Side-chain replacements in a minibinder against a hemerythrin domain protein

The surface covered by the binder was mostly helical and came from two stretches of the target, a hemerythrin HHE cation binding domain-containing protein from Actinomycetes. It offered aromatic and aliphatic side chains mixed with charged ones. All structures and outcomes described here were computed predictions of the interface, and none was checked by experiment.

The target sequence was: MTITDYFTETFRAEHRQVRDLLLALIAAFRAGDPRRISALVSALSAATGPHFRYEEEAMYPVLVSVFGREYVDKLLSDHDGTIRNVRELAELAELYRPADLYWPDEPDEAQAAWGIELTREILPHVSDCDGLSLMVETLPEDDVVHILATRDVARESNLDLLTWAGTVRGRHV

The 65-residue starting binder was: MKRLRRLVRQAAKEYARIARSRGTFNYAGLVHYVFFWLKDRGELKNRGIALKAVEFIKEEWKRLQ

In silico complex, binder last:
């Protein structure tokens, strides 16, 4: 197994995990299961944070050098959309946290439909991992090693999506 | 590299037909479609060929605008 094959298998597995979380979250909204909605939104943010981080810090810059900036502009736009939707999902999920003496009501029909829409909008961007892994095959192994080293740091830091996005999408001014 | 250019043009034409009908036409989509199209046919044999394909894809992108 080459280092590039290892990256490809790892990268696809991470996208599959996120896809499965999104599908489960849609199902949780359909079932009206507030505890499951809350847990899945948290898990989604935890899984996507380190993944987006190493894509943006290492993988995308290397891909720009081969394919041009326009290639990654769409990918970055998709990341911005995902961050925005996960933030809205987190706000919606706060409605479903158990209170001391109450079990939360099920989402009403409008809340469930909105949550499903927010979640469904993310799916195409996560499911397109095969294209990205194929592009990594154009890279020399030294670049793949660099991407994997950055992935290790991102996973060790373990910032969830919204915390990480706050540091890089937040304005210093 | 006449053959590779012809294959890239063929794949790009098909992408444009599909993507425009769906309203999903964009550069990254073209790159992905053509690379999968070439890979499925055994045409991405080494890094040099892949980089040459990128050059041809950029040419086709301009034509399709």
């Amino acid at each position: 197994m080459t280092i590039t094959d290892y990256f490809t298998e790892t990268f696809r597995a991470e996208h599959r995990q996120v896809r499965d979380l999104l599908l489960a979250l849609i199902a949780a909204f359909r079932a009206g299961d507030p505890r499951r909605i809350s847990a899945l939104v948290s898990a989604l943010s935890a899984a996507t944070g380190p993944h987006f981080r190493y894509e943006e810090e290492a993988m995308y810059p290397v891909l720009v050098s081969v394919f041009g900036r326009e290639y990654v502009d769409k990918l970055l736009s998709d990341h911005d959309g995902t961050i925005r939707n996960v933030r809205e999902l987190a706000e919606l999920a706060e409605l479903y946290r158990p209170a001391d003496l109450y079990w939360p009501d099920e989402p009403d029909e409008a809340q469930a439909a909105w949550g499903i829409e927010l979640t469904r909008e993310i799916l195409p961007h996560v499911s397109d991992c095969d294209g990205l892994s194929l592009m990594v095959e154009t890279l020399p192994e030294d670049d793949v090693v660099h991407i994997l080293a950055t992935r290790d740091v991102a996973r060790e830091s373990n910032l969830d999506l919204l915390t990480w996005a706050g540091t890089v999408r937040g304005r210093h001014v | 590299m006449k053959r590779l250019r012809r294959l890239v043009r063929q794949a790009a034409k098909e992408y444009a037909r599909i993507a425009r009908s769906r309203g999903t036409f964009n550069y990254a989509g073209l790159v992905h479609y053509v690379f999968f199209w070439l890979k499925d046919r055994g045409e991405l044999k080494n890094r040099g060929i892949a980089l040459k394909a990128v050059e041809f894809i950029k040419e086709e992108w301009k034509r399709l605008q």

The binder's second helix made most of the interface. Binder Y27 hydrogen-bonded to the backbone of target F67, and binder H32 to target Y71. Binder A28 touched target Y71, while binder V31 and F35 lay against target F67 and M135. Further along, binder F36 and K39 met target L134, with K39 also forming a salt bridge to target E137. From the third helix, binder R47 hydrogen-bonded to the backbone of target T138, and binder V54 and K58 rested on target F67. Each step was built on, and compared with, the best design so far, called the parent sequence.

The first step combined N26E, F36E and K58H, and was far inferior by the score. In the parent, binder N26 had grazed target K74, binder F36 had covered target D130, G131 and L134, and binder K58 had leaned on target F67. The variant could not be placed reliably. A carboxylate beside an aspartate and a leucine was plausibly a poor substitute for a phenyl ring, although any of the replacements could have contributed.

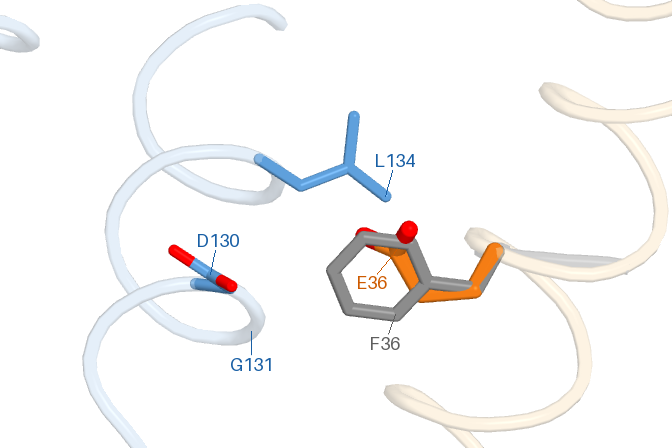
Binder F36E near target D130, G131 and L134, with the variant laid onto the parent's pose, the old side chain in gray, the new one in orange and target residues in blue. Each close-up shows one of several predicted models, with close polar atoms joined by dashes; the text follows the consensus of the predictions, so the two can differ.

The next step, D40E, was superior by the score. Neither acid at this second-helix position kept a contact with the target. Elsewhere, binder A28, H32 and R47 gained contacts with target K74, L132 and L139, respectively, while binder F36 lost target G131 and binder W61 lost its packing against target E70. Binder K39 also ceased to lie near target R12, which may have eased a repulsion between positive charges, but no direct contact explained the gain. D40E entered the parent sequence.

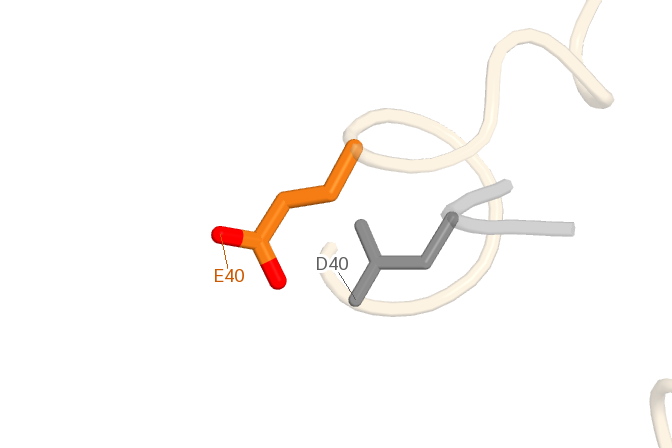
Binder D40E, with no target residue near enough to be drawn.

L51V, in the third helix, scored as far inferior. Binder L51 had rested against target T138, and with valine no dependable bound arrangement emerged. Valine is shorter and less favorable in a helix, so it may have cost both that contact and some of the binder's own structural support.

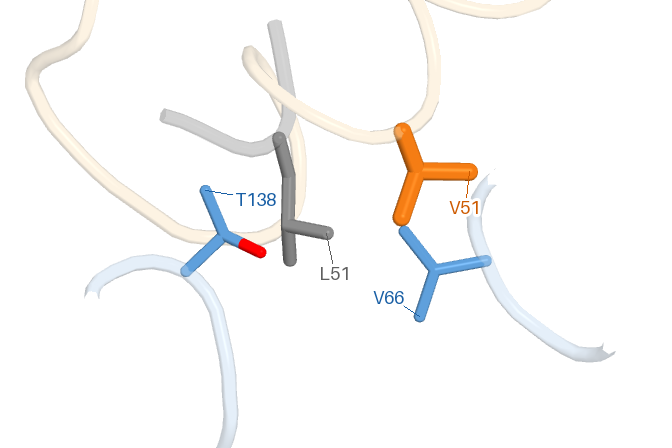
Binder L51V beside target V66 and T138.

A28F, G48A and K52I together gave a design that was superior by the score. Binder A28 had reached target Y71 and K74, and the phenylalanine extended the contact to L75 and D128. Binder positions 48 and 52, in the third helix, had no lasting target contact before or after. Some packing was lost, between binder H32 and target L132, binder F36 and target D130, and binder A50 and target E137. A large ring covering surface that alanine left open was the likeliest source of the gain, though this step did not isolate it. All three replacements were carried forward.

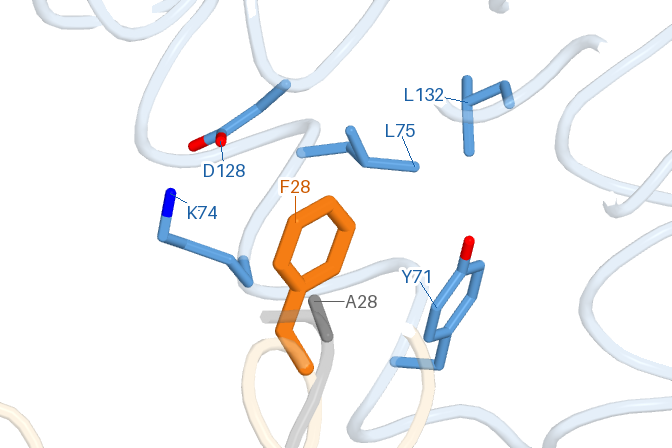
Binder A28F among target Y71, K74, L75, D128 and L132.

The score rated the next set, F28R, A50T and V54L, far inferior. Binder F28 had covered the patch around target Y71 and L75, binder A50 had just brushed target T138, and binder V54 had fitted against target V66 and F67. No trustworthy complex was predicted. Arginine may have brought charge too near target L75 and K74, or the larger third-helix residues may have disturbed the fit.

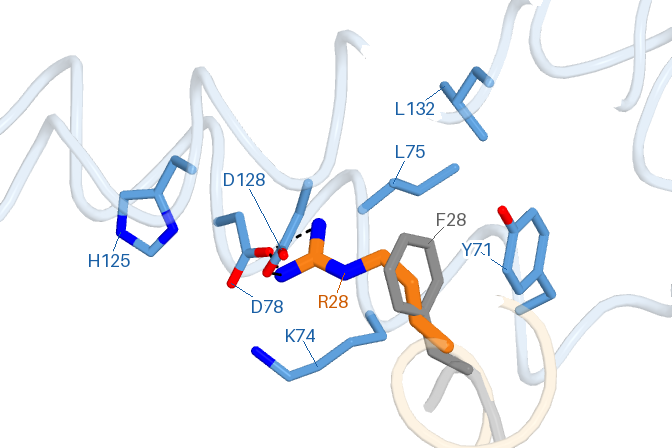
Binder F28R with nearby target residues, including Y71, K74, L75 and D128.

With R17E, F28Y and H32Q, the design was inferior by the score. Binder position 17, in the first helix, made no stable target contact in either form, and binder Y28 touched the same residues as F28. Binder Q32 preserved the hydrogen bond to target Y71 and the contact with M135, but lost the histidine's packing against target Y71 and G131. The flat imidazole thus seemed to offer more than a hydrogen bond, although its share of the decline was uncertain.

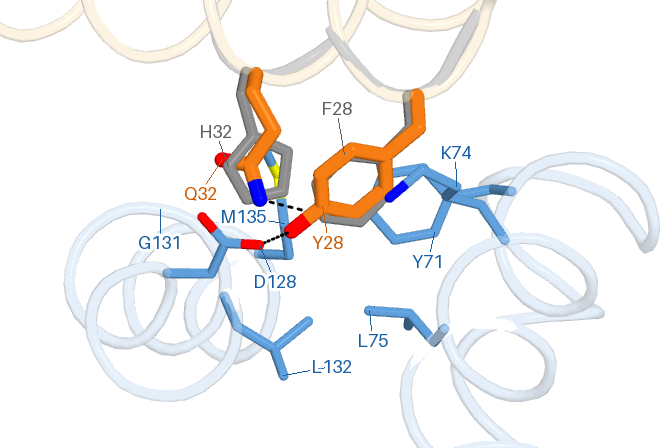
Binder F28Y and H32Q near target Y71, K74, L75, D128, G131 and M135.

F28Y alone was also inferior by the score. The tyrosine still lay against target Y71, K74 and L75, but its contact with target D128 became a hydrogen bond in place of packing. A hydroxyl must give up water to enter an interface, and the new bond perhaps failed to repay that cost. The parent sequence kept F28.

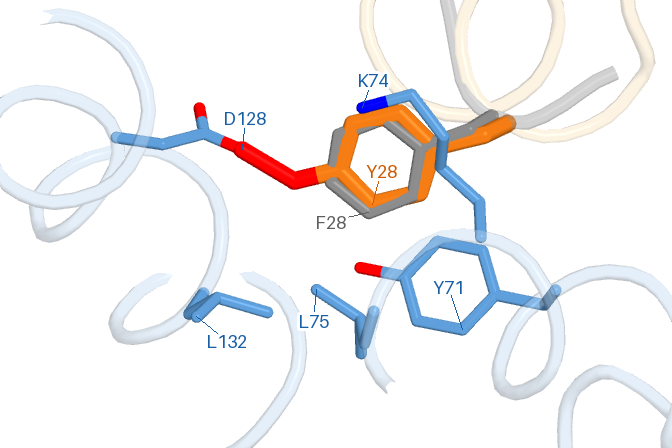
Binder F28Y among target Y71, K74, L75, D128 and L132.

V31L, H32N and F35Y, all in the second helix, proved far inferior by the score. Binder L31 kept the valine's partners. Binder N32 still bonded to and touched target Y71, but no longer reached G131 or M135. Binder Y35 gained a hydrogen bond to target E137 while leaving F67 and L134, and binder V54 lost target V66. Taken together, the changes suggested that an added polar contact could not make up for lost nonpolar packing.

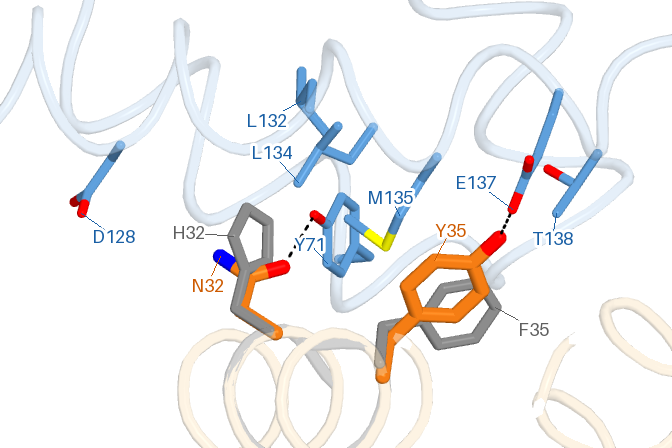
Binder F35Y and H32N near target Y71, L134, M135, E137 and T138.

The following step made R9K, F28A and K45P, and its score was far inferior. Binder positions 9, in the first helix, and 45, in a loop, had no persistent target contact in either design. Returning to alanine at binder position 28 gave up target L75 and D128, and binder F35 lost target F67. Removal of the ring offered a ready explanation, though proline could also have altered the loop.

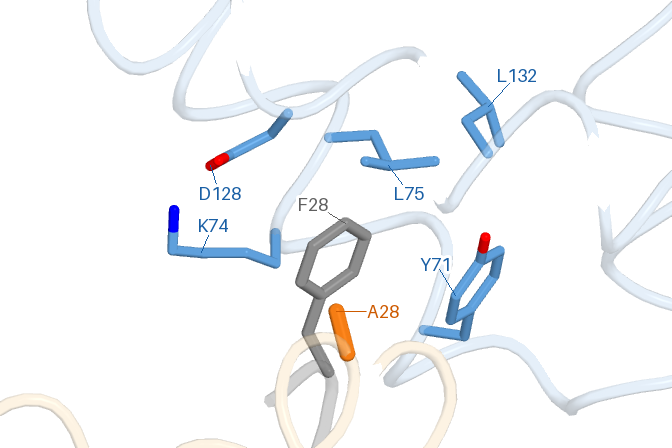
Binder F28A among target Y71, K74, L75, D128 and L132.

By itself, R9K was about level with the parent sequence by the score. Both side chains were positive, and neither engaged the target. This pointed to F28A, K45P or both as the cause of the preceding loss. R9K was not retained.

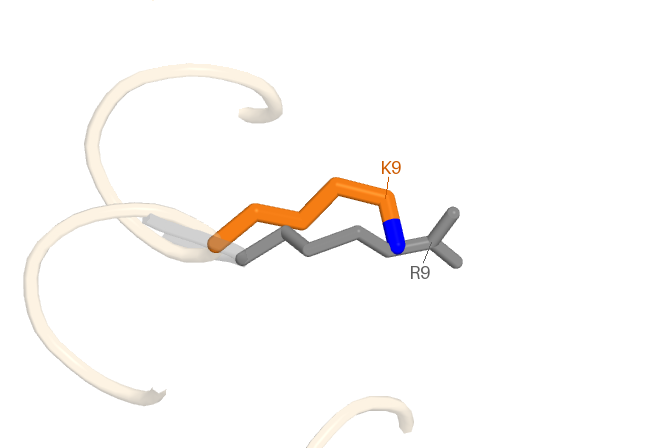
Binder R9K, with no target residue within drawing range.

F28V was far inferior by the score. Valine still touched target Y71, K74 and L75 but fell short of D128. Binder H32 picked up a contact with that aspartate, while binder F35 again lost target F67. As a single replacement, this suggested that nonpolar character was insufficient at position 28, and that the reach and flat shape of the ring mattered too.

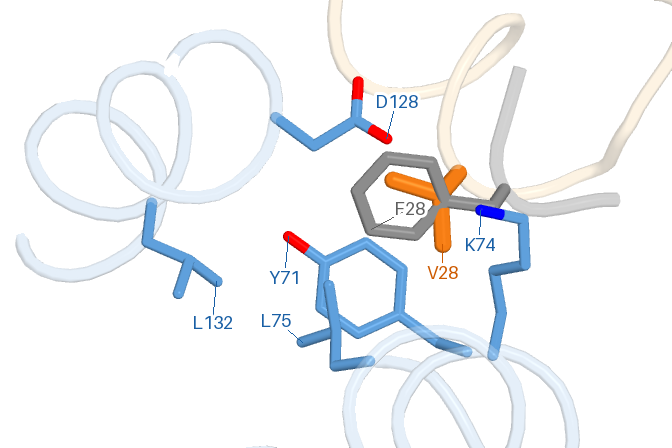
Binder F28V among target Y71, K74, L75, D128 and L132.

Next came Y27E, F28I and F36H, a far inferior combination by the score. Binder Y27 had bonded to the backbone of target F67 and lain against E70 and Y71, binder F28 had occupied its usual patch, and binder F36 had only skimmed target L134. The variant's position was too uncertain to assign contacts. Glutamate near target E70 could have been repelled, and isoleucine may have shared the shortcomings of valine.

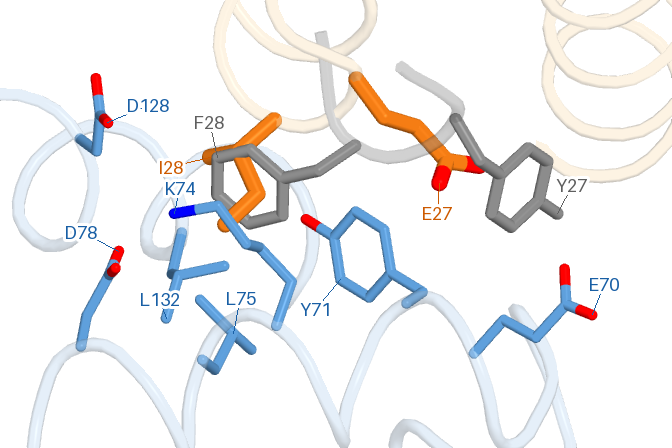
Binder F28I and Y27E near target E70, Y71, K74, L75 and D128.

Y27R, K58E and W61K likewise scored as far inferior. Besides the contacts of binder Y27, the parent had hydrogen bonds from binder K58 to the backbone of target V66 and from binder W61 to target E70. The prediction did not settle on a credible complex. Positive side chains might seem suited to target E70, but any attraction apparently failed to offset the removal of aromatic rings and the charge reversal at binder position 58.

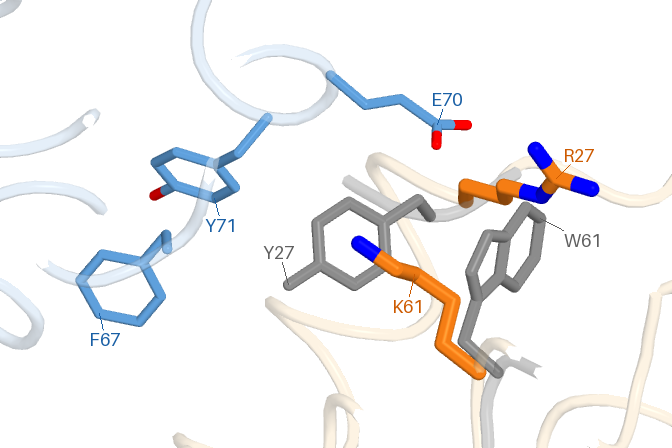
Binder Y27R and W61K near target F67, E70 and Y71, with the variant laid onto the parent's pose.

The step with N26D, K39R and E40D was superior by the score. Binder D26, in a loop, came into light contact with target K74, where the parent's asparagine had no steady partner. Binder R39 stayed against target L134 but lacked the lysine's salt bridge to E137, and binder L44 newly touched target L134. E40D undid the earlier D40E, still without contacting the target. Attraction to K74 and fuller coverage of L134 were both possible reasons, but could not be separated. This design became the parent sequence.

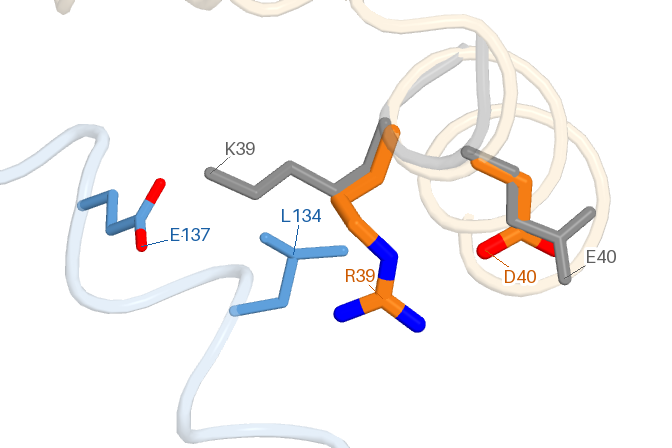
Binder K39R and E40D with target L134 and E137.

H32K, R47L and W61R produced a far inferior score. Binder H32 had bonded to target Y71 and nestled against G131 and M135. Binder R47 had bonded to the backbone of target T138 and run along L139 and P140, whereas binder W61 had only grazed target E70. No reliable model of the complex resulted. Leucine's inability to make a side-chain hydrogen bond and lysine's charge in a largely nonpolar site were both plausible causes.

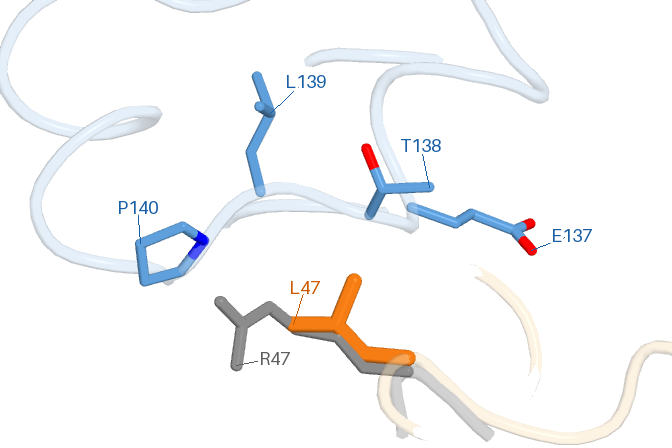
Binder R47L near target E137, T138, L139 and P140, with the variant laid onto the parent's pose.

Y27R, F36L and V54I were together far inferior by the score. In the parent, binder Y27 had engaged target F67, E70 and Y71, binder F36 had covered target G131 and L134, and binder V54 had met target V66 and F67. The variant could not be positioned with confidence. The loss of Y27 was again a suspect, though it had never been tested alone.

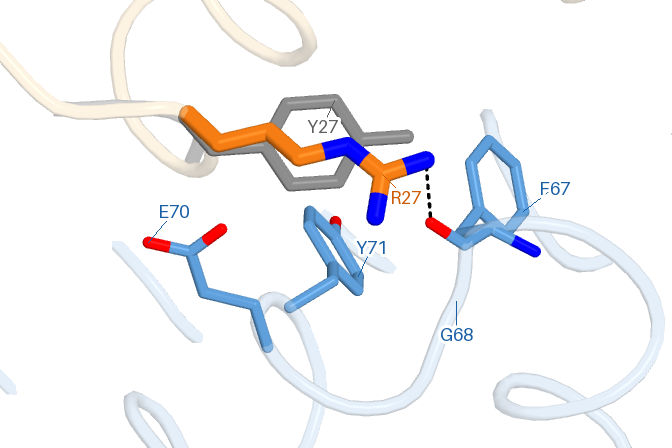
Binder Y27R beside target F67, G68, E70 and Y71.

The best design overall differed from the start by N26D, A28F, K39R, G48A and K52I. It was far superior to the start by the score, and its interface was predicted with confidence. Its sequence was: MKRLRRLVRQAAKEYARIARSRGTFDYFGLVHYVFFWLRDRGELKNRAIALIAVEFIKEEWKRLQ

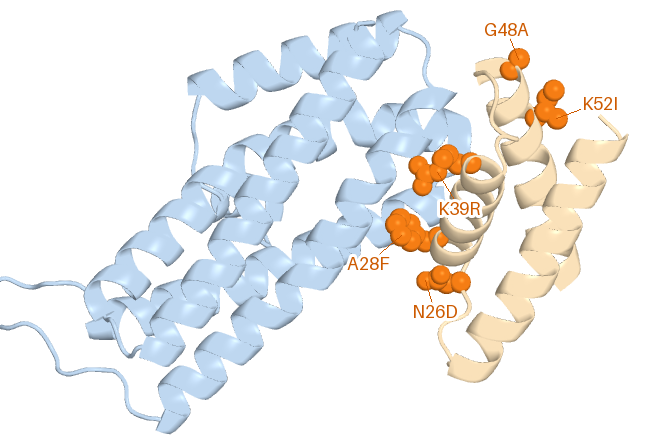
The whole final complex, with the target in pale blue, the binder in pale orange and side chains that differ from the start as orange spheres.

For this target, the predictions favored a helical face of aromatic and other nonpolar side chains laid across target F67, Y71, L75, L134 and M135. The clearest preference was for phenylalanine at binder position 28, where tyrosine was inferior and valine far inferior. Binder Y27 and H32 each combined ring packing with a hydrogen bond, and V31, F35, F36 and V54 supplied nonpolar cover, although the evidence for these came from contacts and combined replacements. At the edges, the favored design used the long side chains of binder R47 and K58 to reach the target backbone, placed R39 and L44 against target L134, and kept leucine rather than valine at position 51. The predictions disfavored designs that shrank the interface rings or exchanged them for charged groups, as well as those that traded packing for an extra hydrogen bond.